# A nanobody against an archaeal hydrogenase maturation protease

The target, a hydrogenase maturation protease from Euryarchaeota: MLLIVGLGNELAGEDACGILIAKEIIKEVKKEDWLRDKLESGELTIKYGINNYFSLIEESIGFDEVIVLDSISSEDLDEGEVVEISLGDNIHQVIPPHPVSLLQGIELMKSLGIFPEEFRIICVNVRRKSFGGRISEEVIRGMEIVKEIVMEEIAYEFGEGNS

The starting nanobody: DVQLQESGGGLVQAGGSLRLSCAASGSSFPIDIMGWWRQAPGKEREFVARINIFGRIRLADSVKGRFTISIDSAENTLALQMNRLKPEDTAVYYCFAIEGGRYWGQGTQVTVSS

Predicted starting complex, target first:
């Protein structure tokens, strides 16, 4: 079972990249009857608007793979640059500092086999704050790249001849 | 527009190896997603392998442990190393790319004799 989560605030423009990408993925999935069936059965789940770390981890329980869609702000990356962040290495860049009990909870869930086998965070770099929903061309291209990548992951998971 | 050209197909005995190449032009490297599909006579196209801009690889279950996909950034080419080939691997192999749209090569024939 695959979970896709778009993080962010819908009113924040470029900070809402995760939400916007998730909405576009829903539109693409609904164009294909066989993918729409996966969405309706719950084998594919797409959510947006989650902004709490415990809620994100809790929603992840019971899924085999989780893909989190978000933005970051790094001076070392170009505007609209797309990156994948591993759980544990750079998670603080996406999820602010968290209590030790959250990490202990994740480790307990892994030991019980209820934490996802894959947990991926895919981000678009946003250096320019936007007001009123203006999104730079670079960020729009980054969001399209993420959409392409996620749609190919969906096709791989549920696609003809692969699953 | 991305243009794709496959090479390296041919006839090989079961248990043998082949290396396919796909040259990409008309776009800046790296391309967002590149990979391989195949089509055996009278069958629908079947996914084989792909690699994305992060270097993440996905392989069809039927080829895991036998096929390896890679990108040579210096040569702007995609490669598929096929080892321990079986008669059921006989197909036309198509290179594909995704960058704003999906693009296909012309295909290269791979024939595995028993």

The site pairs a target helix, carrying Ile145, Glu148, Ile149, Glu152, Glu153 and Tyr156, with neighbouring strands. These contribute hydrophobic Val82, Val83 and Ile122, acidic Glu65, Glu84 and Glu118, and basic Arg120.

Every structure and binding effect here is computed, not measured. Residues are numbered sequentially along each chain, without an antibody scheme. Each variant makes swaps in the nanobody and is compared with the working design, the best so far.

## The charged strands and the helix face

Arg56→Thr comes out far behind in the prediction. In the starting design, this CDR2 arginine forms salt bridges with target Glu84 and Glu118 and rests against target Arg120, despite their like charges. With threonine, no reliable pose emerges, probably because a short, neutral side chain cannot bridge the glutamates.

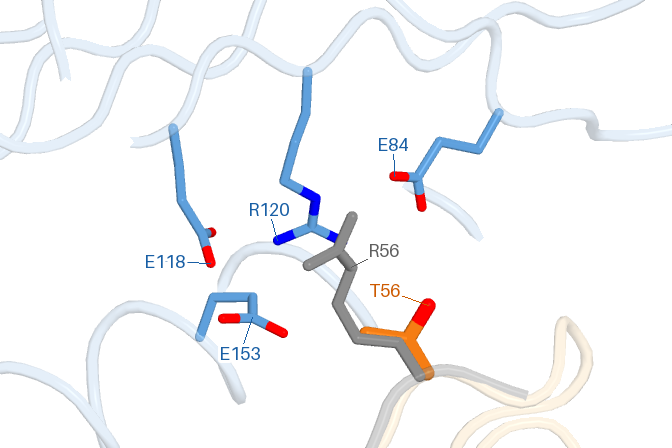
Arg56→Thr overlaid on the earlier pose near target Glu84, Glu118 and Arg120, with the old side chain gray, the new one orange and target residues blue. The close-ups each come from a single predicted structure, whose polar contacts are dashed; only those that persist from model to model count as bonds in the text.

With Ile33→Leu + Ile53→Leu, the modelled interface deteriorates sharply. Binder Ile33, in CDR1, lies against target Glu148, Ile149 and Glu152, while Ile53, in CDR2, touches target Ile149. Leucine keeps the hydrophobicity and only moves a branch, yet the placement becomes uncertain. The contacts do not explain why.

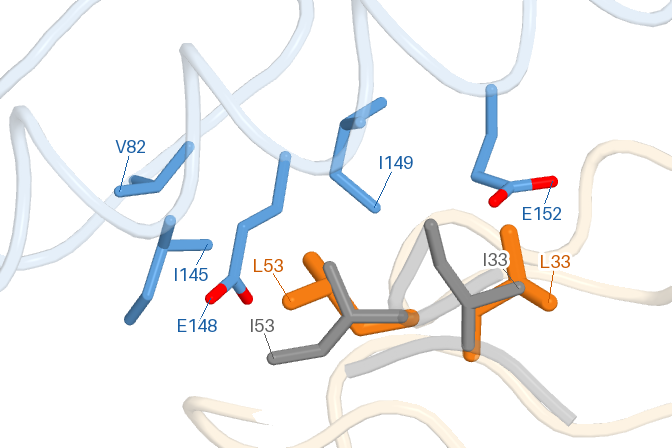
Ile33→Leu + Ile53→Leu beside target Glu148, Ile149 and Glu152.

Asp32→Asn + Ile33→Leu + Arg56→Thr scores far below the working design. Binder Asp32 touches target Ile145 and sits near the like-charged Glu148. Asparagine would remove that repulsion, but this variant has no dependable pose. Since Thr56 alone produces such a loss, we learn little about the other swaps.

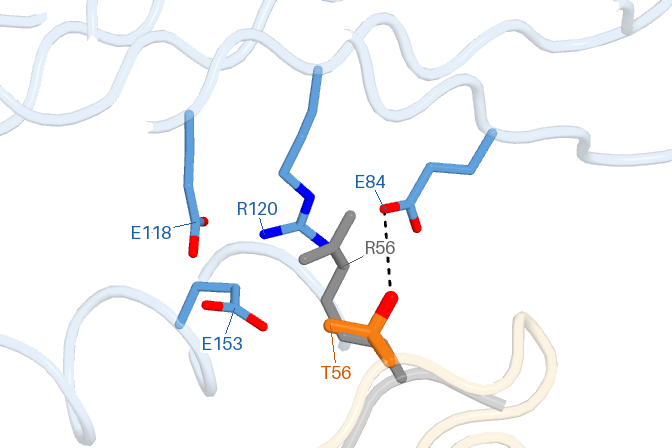
The Arg56→Thr swap of this variant, with target Glu84, Glu118 and Arg120.

Ile33→Glu + Ile53→Leu + Phe54→Gln also falls far behind in the prediction, with no settled pose. Binder Phe54 nestles among target Val82, Val83, Glu84, Ile122 and Ile149, a largely hydrophobic patch that polar glutamine should suit poorly. Glu33 would also put acid beside target Glu148 and Glu152. Either could contribute.

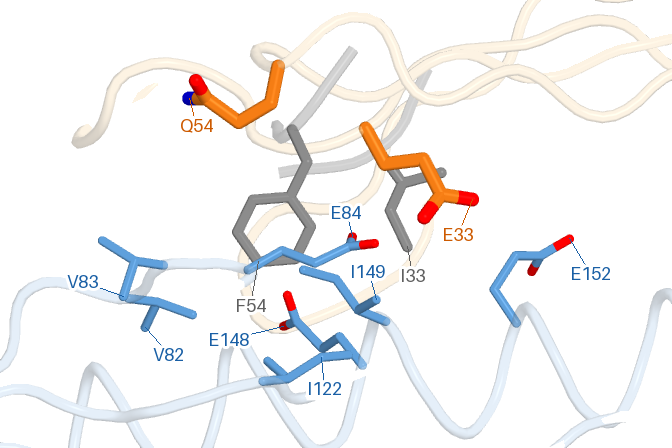
Phe54→Gln and Ile33→Glu overlaid on the earlier pose, with target Val82, Ile122, Ile149 and Glu152.

For Arg58→Leu + Leu59→Met, the modelled interface deteriorates severely. Binder Arg58 lies near target Arg120, forms salt bridges with Glu65, Glu118 and Glu153, and leans on Tyr156. Binder Leu59 hydrogen-bonds to that tyrosine through its backbone, which methionine could also do. The lost charge is therefore the likelier reason that no clear pose remains.

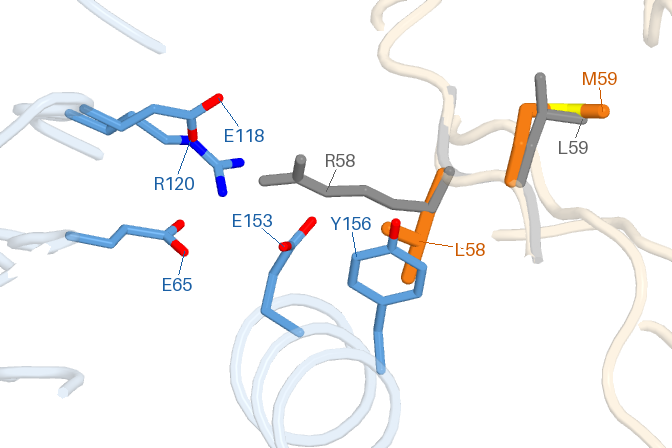
Arg58→Leu + Leu59→Met overlaid on the earlier pose, with target Glu65, Glu118, Glu153 and Tyr156.

## Around target Glu148

Asp32→Tyr + Arg56→Asn + Glu99→Ser scores far below the working design and cannot be placed reliably. Tyrosine adds bulk beside target Ile145, while binder Glu99, in CDR3, only grazes target Glu148 to begin with. Giving up the Arg56 salt bridges could suffice, though no swap is isolated here.

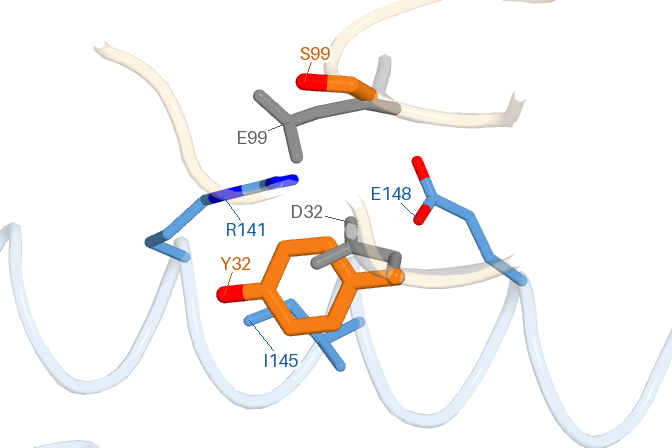
Asp32→Tyr and Glu99→Ser overlaid on the earlier pose, with target Arg141, Ile145 and Glu148.

Gly100→Glu comes out far behind in the prediction. The backbone hydrogen bond from this CDR3 position to target Glu148 survives, so lost contact does not explain the result. Plausibly the new carboxylate is repelled by the acidic helix, or the loop needs glycine's flexibility.

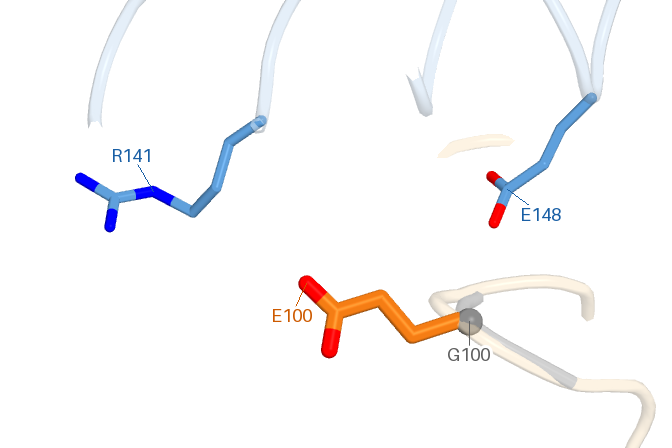
Gly100→Glu with target Arg141 and Glu148.

With Asp32→Asn + Ile53→Leu, the modelled interface improves. Binder Asn32 still touches target Ile145, and a hydrogen bond to target Glu148 replaces the meeting of like charges. Leu53 covers target Ile149 as isoleucine did. The amide is the likelier source of the gain, although the two are not separated. Both swaps enter the working design.

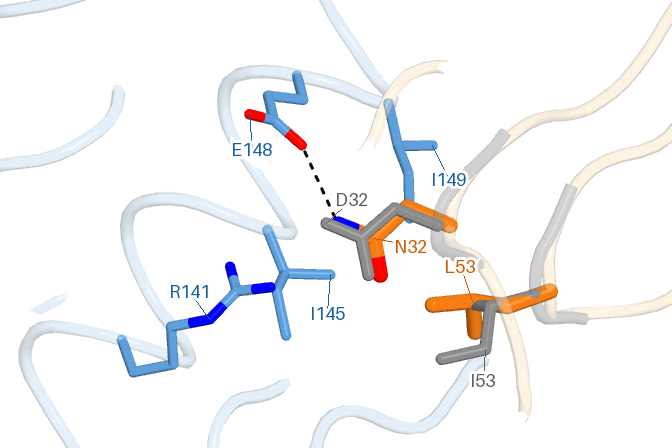
Asp32→Asn + Ile53→Leu with target Ile145, Glu148 and Ile149.

## CDR2 across helix and strands

Arg50→Lys + Arg56→Lys scores far below this new working design. Binder Arg50 lies against target Glu152 and pairs with Glu153, while Arg56 spans target Glu84 and Glu118. Both charges are conserved, yet the pose becomes unreliable. At least one position may need arginine's broad guanidinium group, which can engage several oxygens at once.

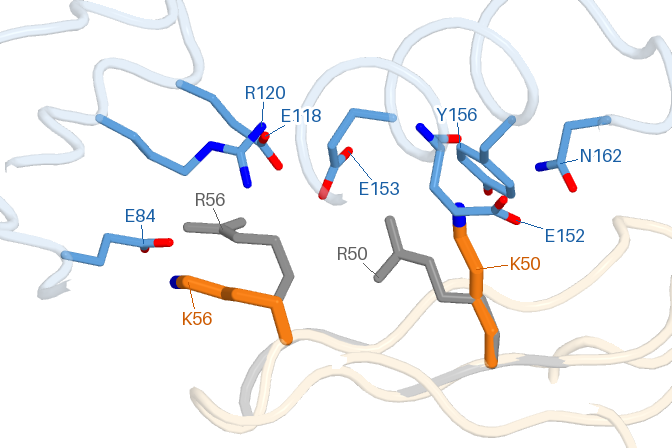
Arg50→Lys + Arg56→Lys overlaid on the earlier pose, with target Glu84, Glu118, Glu152 and Glu153.

Arg50→Tyr + Arg58→Ile + Leu59→Tyr ends up far behind in the prediction, without a trustworthy pose. Two positive charges vanish from the area around target Glu65, Glu118 and Glu153. Neutral side chains cannot replace those salt bridges, which probably outweighs any effect of Tyr59 on the backbone bond to target Tyr156.

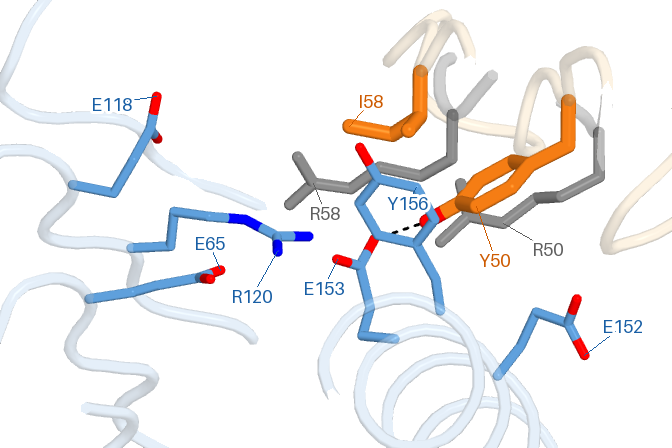
Arg58→Ile and Arg50→Tyr with target Glu65, Glu118, Glu153 and Tyr156.

The modelled interface deteriorates greatly with Asn32→Leu + Phe54→Ala + Arg58→Gly. These swaps remove the amide that bonds to target Glu148, the ring on the hydrophobic patch and the arginine among the glutamates. No convincing pose remains, and the loss cannot be apportioned.

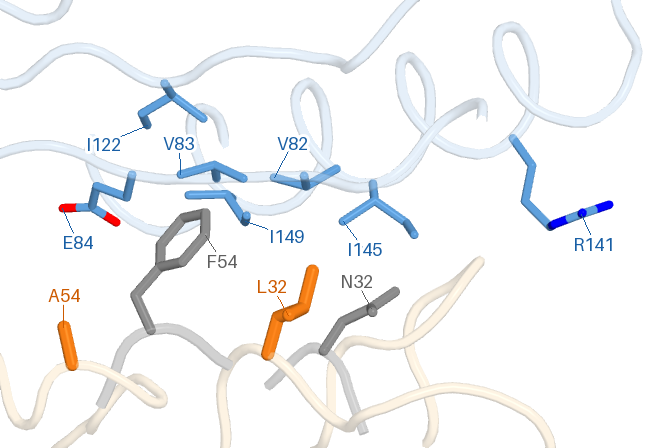
Phe54→Ala and Asn32→Leu with target Val82, Ile122, Ile145 and Ile149.

Leu53→Glu + Arg102→Ser scores far below the working design and leaves the placement uncertain. Binder Arg102, in CDR3, pairs with target Glu152 in the starting design but by now only brushes target Asn162. Glu53 would set a charge against hydrophobic target Ile149. Both swaps also make the binder more negative, which may be unwelcome at this acidic site.

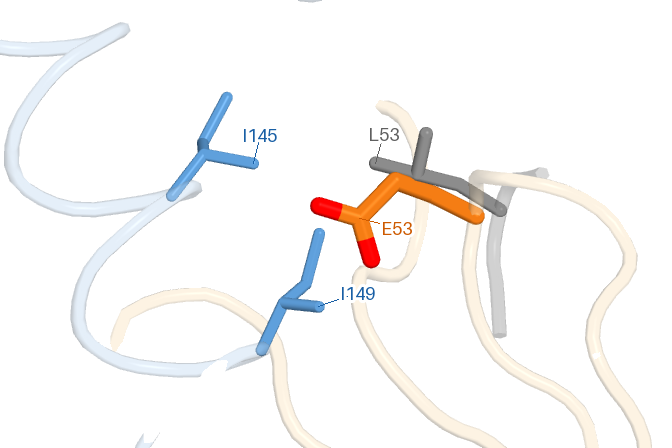
Leu53→Glu overlaid on the earlier pose, with target Ile145 and Ile149.

Asn52→Asp comes out ahead in the prediction. Binder Asn52 makes only glancing contact with target Ile149 and Glu153. Aspartate forms a salt bridge with target Arg120, and binder Arg50 gains a hydrogen bond to the backbone of target Glu152. These gains apparently outweigh the like charge of nearby target Glu153: an acid can help here when it has a basic partner. Asp52 joins the working design.

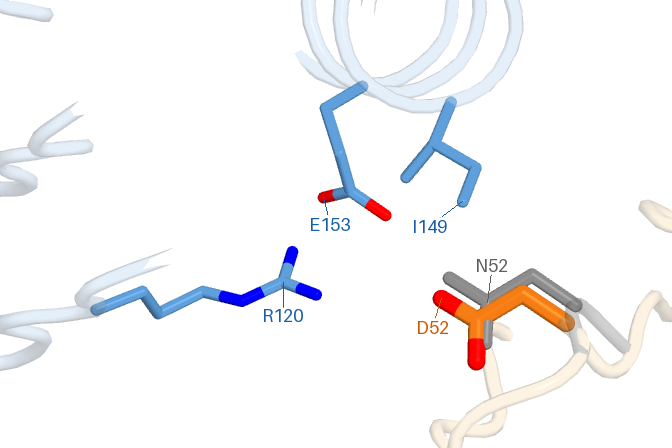
Asn52→Asp with target Arg120, Ile149 and Glu153.

## Target Glu152, the hydrophobic patch and the rim

Ile33→Leu + Arg50→Lys + Glu99→Gln scores above the working design, and all three swaps are carried forward. Binder Leu33 keeps the contact with target Glu152 but gives up Ile149. Lys50 retains the packing and backbone hydrogen bond at target Glu152, and its salt bridge goes to that residue instead of Glu153. Gln99 still only skims target Glu148 but sheds a negative charge. No single swap can be credited.

Leucines at binder positions 33 and 53 now coexist, so their earlier poor showing seems to depend on context. Likewise, tolerance of Lys50 points to Lys56 as the trouble in the double lysine variant, though the background has changed.

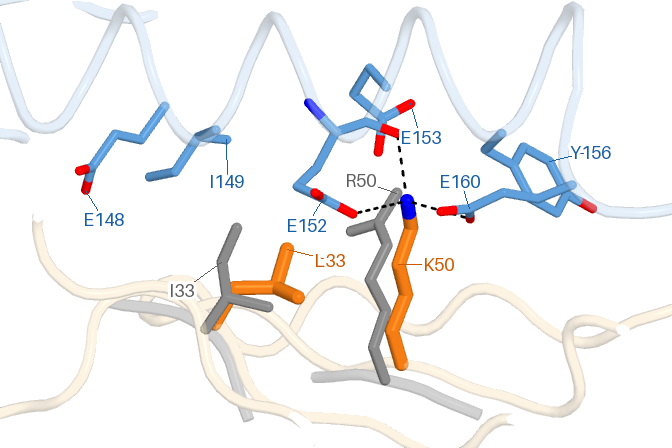
Arg50→Lys and Ile33→Leu with target Ile149, Glu152 and Glu153.

Phe54→Tyr comes out far behind in the prediction. One added hydroxyl is enough to lose a well-defined pose. The phenylalanine contacts target Val82, Val83, Glu84, Ile122 and Ile149, and this patch may offer neither room nor a hydrogen-bond partner for a polar tip.

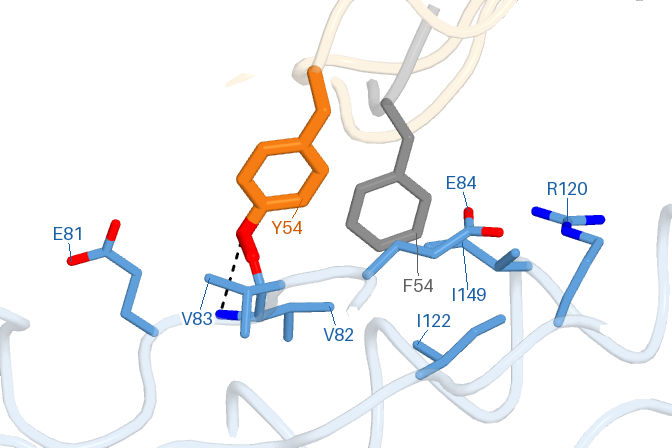
Phe54→Tyr with target Val82, Val83, Glu84, Ile122 and Ile149.

Pro30→Gly scores about level with the working design and is not adopted. Neither residue makes lasting contact with the target from this CDR1 position, consistent with the lack of effect.

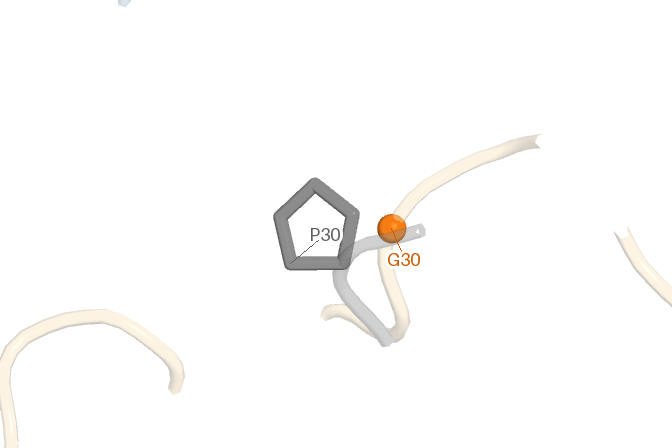
Pro30→Gly, with no target residue close enough to be drawn.

## The whole interface

The best design carries Asp32→Asn + Ile33→Leu + Arg50→Lys + Asn52→Asp + Ile53→Leu + Glu99→Gln. It comes out far ahead of the start in the prediction, with a confidently modelled interface.

Its sequence: DVQLQESGGGLVQAGGSLRLSCAASGSSFPINLMGWWRQAPGKEREFVAKIDLFGRIRLADSVKGRFTISIDSAENTLALQMNRLKPEDTAVYYCFAIQGGRYWGQGTQVTVSS

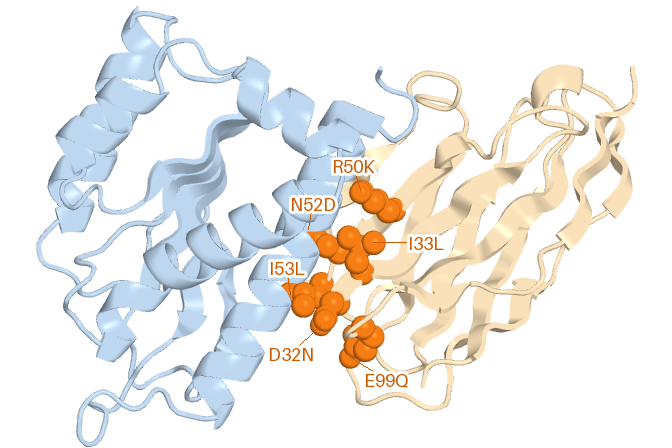
The final complex, with the target pale blue, the binder pale orange and side chains that differ from the start as orange spheres.

The predictions favor an interface built on CDR2. Binder position 54 suits phenylalanine on the hydrophobic patch, with leucine at 53 over target Ile149. Arginines at binder positions 56 and 58 engage target Glu65, Glu84, Glu118 and Glu153, although 58 is only tested alongside other swaps. Aspartate at binder position 52 answers target Arg120.

Along the helix, the predictions favor binder Asn32 and Gly100 hydrogen-bonding to target Glu148, and a positive side chain at 50 and an aliphatic one at 33 beside target Glu152. Binder Phe47 and the Leu59 backbone meet target Tyr156, while binder Arg102 pairs with target Glu152 and Glu160.

The predictions argue against replacing binder Arg56 or Arg58, making position 54 smaller or more polar, and adding acids against the helix without a positive partner.